# Mutating a minibinder against a bacterial DUF4325 domain-containing protein

Target sequence: MDEVKVNIFSIVGQEDCTLPEDGDKVYKTIQKILNENKKASLSFLHVNKLTTAFLNNAIGKLYGEFDENKIKESLSVQDLSDSGKVRLKRVTTNAKNYFKNPEQIRASIQEILGEDDGE

Starting binder: MSLKEKLRILFDLISKKQSEDSTVFFFMDLLAMESGNEDIDFDEFAAYLDPKDSEKAKELLKEILEEIKKLQ

In silico complex, binder last:
């Protein structure tokens, strides 16, 4: 299986990886690689600031399209700080849970927010 | 304004710019942060929003976080 290095800094164009829209760019790159049955090796080299907003869109959304085992076999991460690893773990855990039953999770959130005609 | 009303308004402000999935991800993170493992960065939060809504939403989030802490 061929491997493609994905330089996040190169895709985003700056050191701060904070915007959901920039996360979407990274998602599209990873999606193409996985659809070609290649491995994606993500490098966080030169990334200064990293947010859950970015990671949810770049990586979390993959769990809505690809099987967990395919992602585990095909996606690897390099050059991520210890705090970045913790944040990424939280993002992937939440994404897996959400995509098991997104309708149920959305309903639970709406119940917490209250009824549209409500309180 | 009740906490639920504030949460609803915040949800609507985020969903103007973000997909439903991304909006839900934000709220899963917000509602689970009671342990204090990660603080919300207001610059990160602003990235979810139309720039015109940014200051209103930041004030609203501050109020929400204070109220959630009282429920802890």

All structures and binding outcomes here were computed, not measured.

## Trial 1: E44D

E44D, in the binder's third helix, left predicted affinity about the same. The shorter aspartate still lay against target T51 and hydrogen-bonded to T52, but lost glutamate's bond to the A53 backbone. The starting design remained the baseline.

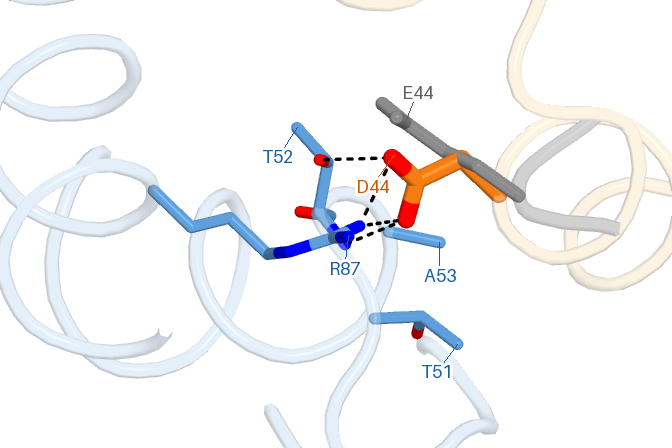
E44D near target T51, T52, A53 and R87, with the old side chain gray, the new one orange and target residues blue. Each close-up shows one of several predicted models, with close polar atoms joined by dashes; some don't hold up in repeat predictions, and the text doesn't count them.

## Trial 2: S2P

S2P ranked level with the baseline and was dropped. Neither serine nor proline made steady target contact from this spot near the binder's N-terminus.

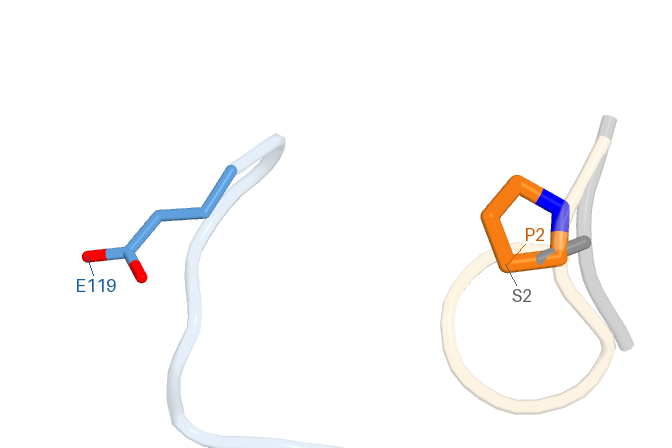
S2P with target E119.

## Trial 3: F11Y, S35A and D50G

Together, F11Y, S35A and D50G made no appreciable difference to predicted binding. Tyrosine in the first helix covered target I109 and L113 as phenylalanine had, while binder positions 35 and 50 had no lasting contact before or after. None was kept.

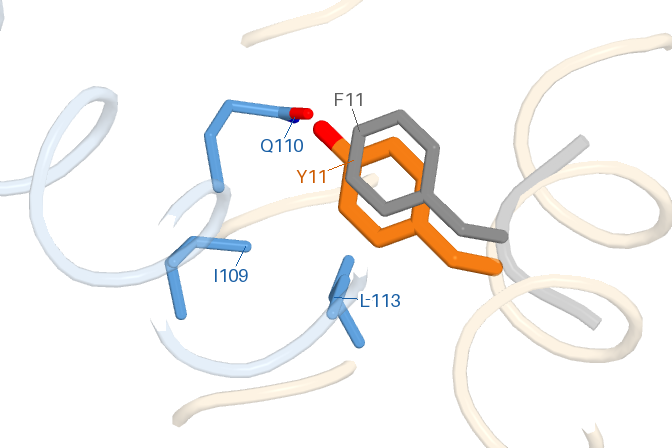
F11Y with target I109, Q110 and L113.

## Trial 4: E44T

Predicted affinity was higher with E44T, which entered the baseline. Threonine stayed against target T51 but lacked glutamate's hydrogen bonds to T52 and A53, while binder D29 gained one to T52. A compact side chain may have let nearby groups settle, though the contacts give no clear explanation.

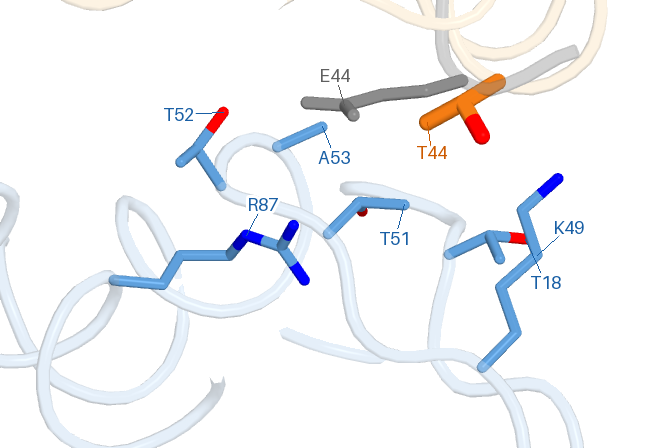
E44T with target T51, T52 and A53.

## Trial 5: D29E, L31F and Y48F

The combination of D29E, L31F and Y48F ranked about the same and was set aside. In the second helix, E29 kept the hydrogen bonds to target T52 and N56 and added a salt bridge to R90, and F31 pressed against target I112, which leucine had only grazed. F48 preserved the packing with target P20 and A53. Extra contacts did not guarantee a better rank.

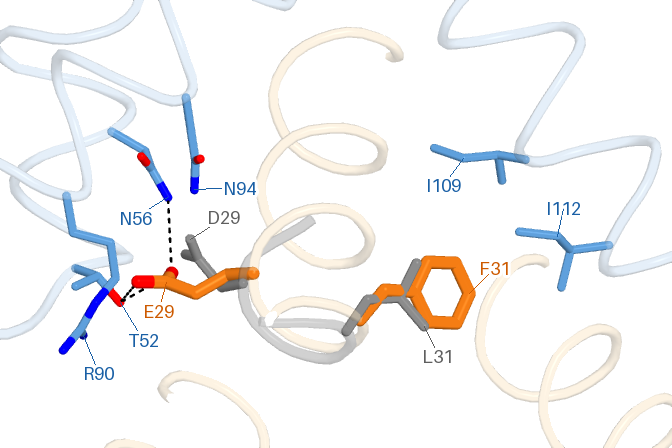
D29E and L31F with target T52, N56, R90 and I112.

## Trial 6: K4Q, F11Y and Q18Y

K4Q, F11Y and Q18Y were jointly predicted to improve binding, and all were carried forward. Lysine had only brushed the target, whereas Q4, in the first helix, hydrogen-bonded to the target's I112 backbone and lay against L113 and G114. Y11 added a hydrogen bond to target Q110. In the following loop, Y18 kept glutamine's contact with target P20 and added packing and a hydrogen bond with E21.

Tyrosine suits such mixed surfaces, offering both a ring and a hydroxyl. Still, no single mutation could be credited, and F11Y had already appeared in a neutral combination.

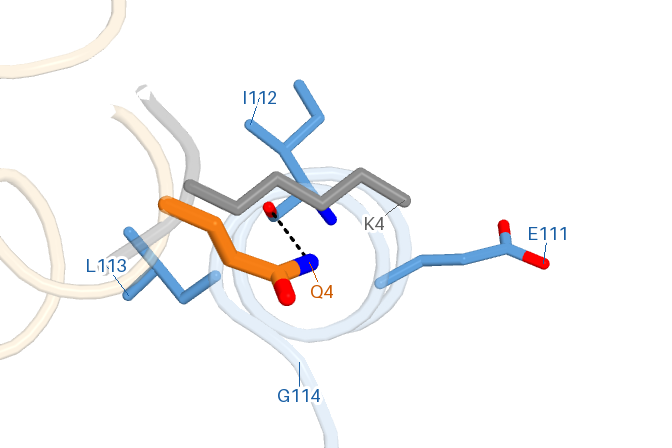
K4Q with target I112, L113 and G114.

## Trial 7: F25I and D43S

Pairing F25I with D43S lowered predicted affinity, so the baseline stood. From the second helix, F25 had spanned target N56, G60, K61, A95 and F99, but isoleucine reached only Y98 and F99. In the third helix, serine gave up aspartate's salt bridge to target K49. Either loss could have been responsible.

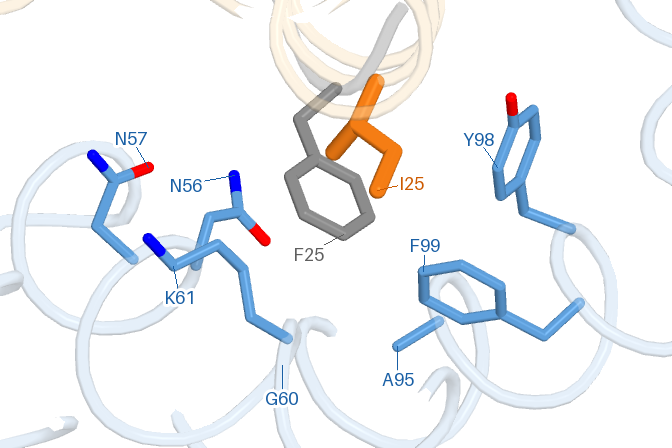
F25I with target N56, G60, K61, A95, Y98 and F99.

## Trial 8: D21T

D21T, in the second helix, left the ranking essentially unchanged and was not adopted. Aspartate had hydrogen-bonded to target Y98, rested against Y98 and F99, and formed a salt bridge with R106. Threonine merely skimmed the target, so those interactions appeared dispensable here.

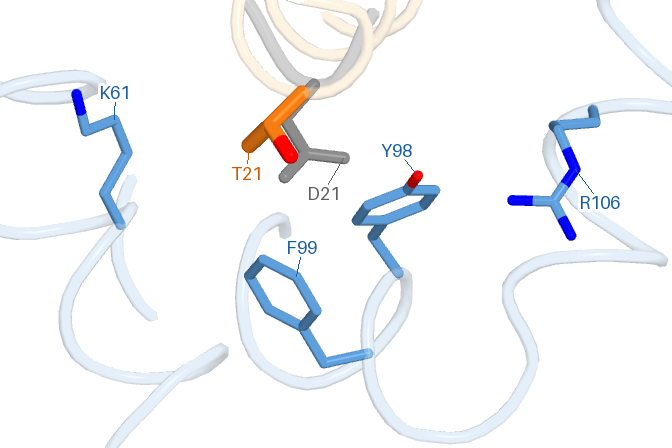
D21T with target K61, Y98, F99 and R106.

## Trial 9: L31Q and A32G

With L31Q and A32G, the design ranked better and became the baseline. Glutamine lay against target I112 as leucine had, and neither alanine nor glycine at the neighbouring second-helix position made steady contact. The contacts did not explain the gain or show which mutation produced it.

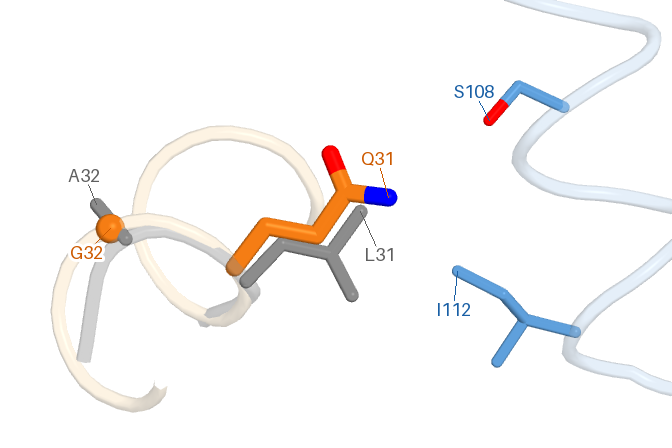
L31Q and A32G with target S108 and I112.

## Trial 10: S22L

S22L was predicted to impair binding and was discarded. Serine in the second helix had hydrogen-bonded to target N57, whereas leucine could only rest against N56 and N57. Binder T44, by now hydrogen-bonded to target T52, also lost that bond. A bulky nonpolar group probably suited these polar amides less well than a small hydroxyl.

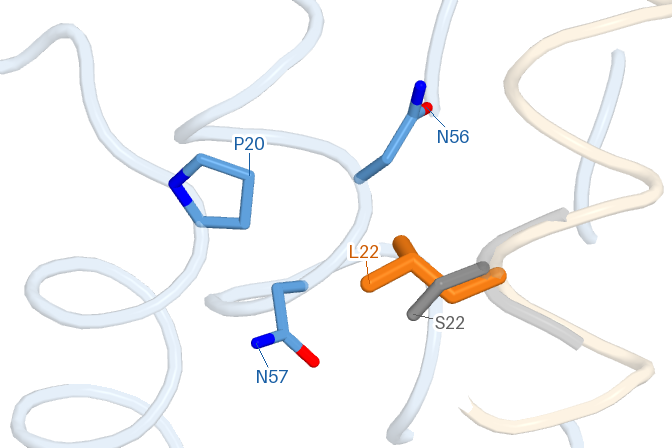
S22L with target P20, N56 and N57.

## Trial 11: M28L

Predicted affinity held steady with M28L, and the baseline kept methionine. That flexible side chain in the second helix had nestled against target N94, Y98 and I105, which the shorter leucine hardly reached. Snug packing here seemed not to be essential.

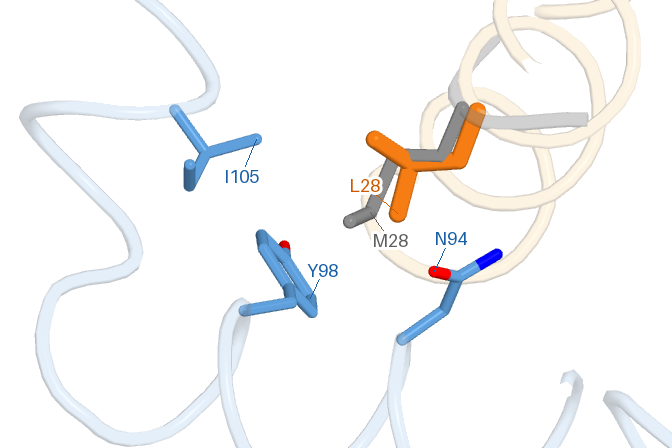
M28L with target N94, Y98 and I105.

## Trial 12: D21S and A47L

The design carrying D21S and A47L ranked far worse and was rejected. Serine still touched target Y98 but lost the hydrogen bond to it, along with the F99 and R106 contacts. In the third helix, leucine lost alanine's contact with target L19, and binder K17 and Y18 both let go of target E21.

Because D21T had been tolerated, the added bulk at position 47 was the likelier cause, although neither mutation was tested alone.

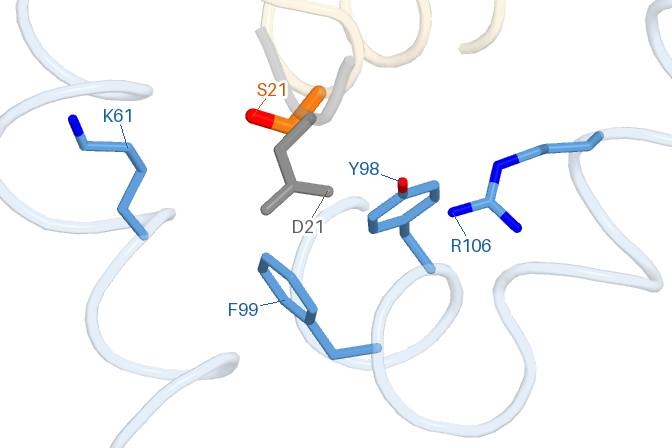
D21S with target K61, Y98, F99 and R106.

## Trial 13: F25L

On its own, F25L gave lower predicted affinity and was not kept. Leucine retained target N56 and A95 and picked up Y98, but lost G60, K61 and F99. In line with the F25I combination, this suggested that a broad aromatic ring filled the site better than a smaller, branched side chain.

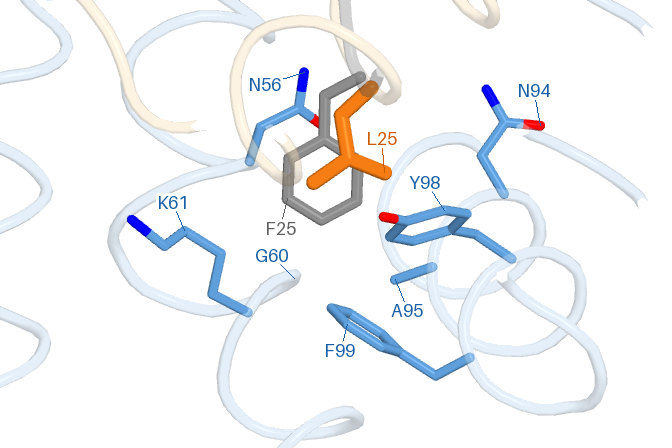
F25L with target N56, G60, K61, A95, Y98 and F99.

## Trial 14: Q4L and K17Y

Q4L with K17Y was predicted to impair binding severely, leaving the baseline in place. Leucine touched target I112 but could not replace glutamine's hydrogen bond to its backbone. Tyrosine, in the first helix, lost lysine's salt bridge to target E21 and found no steady partner. The binder shifted on the target, and its Y18 also lost E21. The two mutations' effects could not be separated.

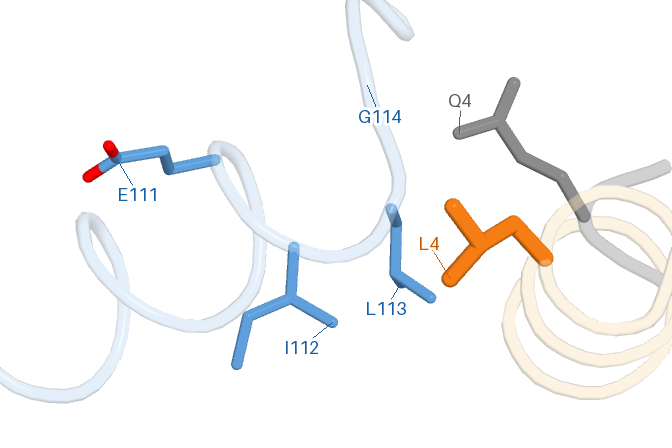
Q4L with target I112, L113 and G114.

## Trial 15: Q4R

Q4R ranked alongside the baseline, which retained glutamine. Arginine lay against target L113 and G114 without bonding to the I112 backbone. That bond therefore looked optional, hinting that the previous trial's drop owed more to K17Y or to the lost L113 and G114 packing.

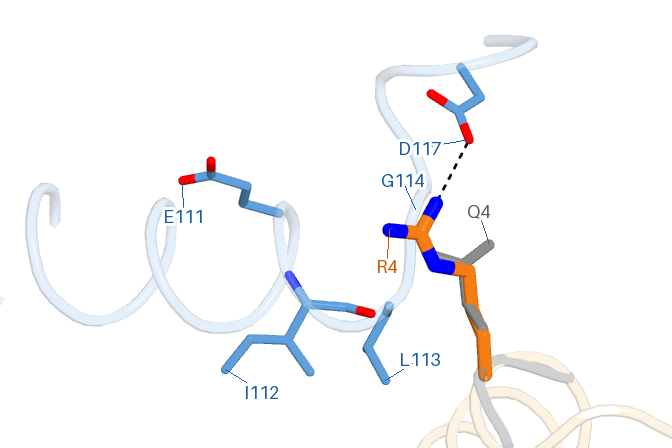
Q4R with target I112, L113 and G114.

## Trial 16: T44D

T44D raised predicted affinity and was adopted. Aspartate kept threonine's hydrogen bond to the target's T52 backbone, lay against T51 and formed a salt bridge with R87. Nearby, binder D39 traded a salt bridge with target R90 for contact with V86, and binder I40 settled against target T52.

Aspartate here had been no better than glutamate in trial 1, where it made no bridge to R87. Its value thus seemed to depend on the rest of the binder.

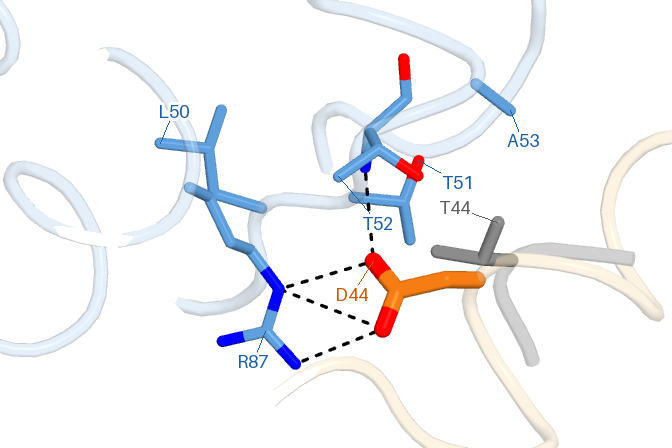
T44D with target T51, T52 and R87.

## The best design

The best design carried K4Q, F11Y, Q18Y, L31Q, A32G and, by way of threonine, E44D. It ranked far better than the start, and its interface was predicted with confidence.

Final binder: MSLQEKLRILYDLISKKYSEDSTVFFFMDLQGMESGNEDIDFDDFAAYLDPKDSEKAKELLKEILEEIKKLQ

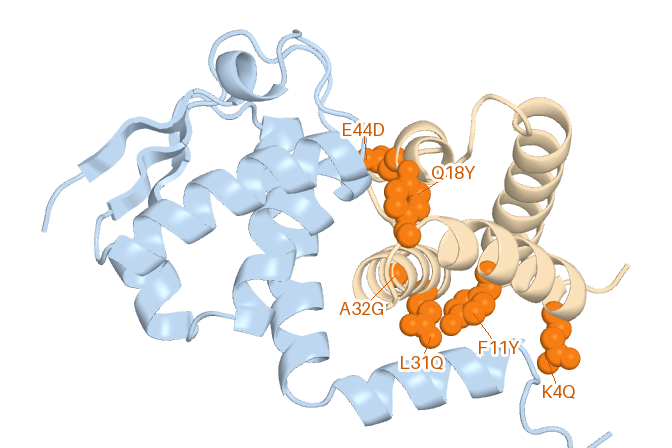
The whole final complex, with the target pale blue, the binder pale orange and side chains that differ from the start as orange spheres.

## What this target wants from a binder

The predictions favored an aromatic ring at binder position 25, spanning target N56, G60, K61, A95 and F99, and a small hydrogen-bonding residue at 22, facing target N57. At 44 they ultimately favored a short acid that could reach both the target's T52 backbone and R87.

Gains that came in groups supported, less directly, tyrosines at binder 11 and 18, against target I109, Q110 and L113 and against P20 and E21, respectively. They also supported glutamine at 4 and 31, near target I112, with glycine at 32. Arginine served about as well at 4, and positions 21 and 28 tolerated threonine and leucine, respectively.

The predictions argued against leucine at binder 22 or 25. Evidence from paired mutations also cautioned against enlarging binder A47 or removing the charge of binder K17 or D43. Both of the steepest predicted drops came with lost contacts to target E21, making it a partner worth preserving.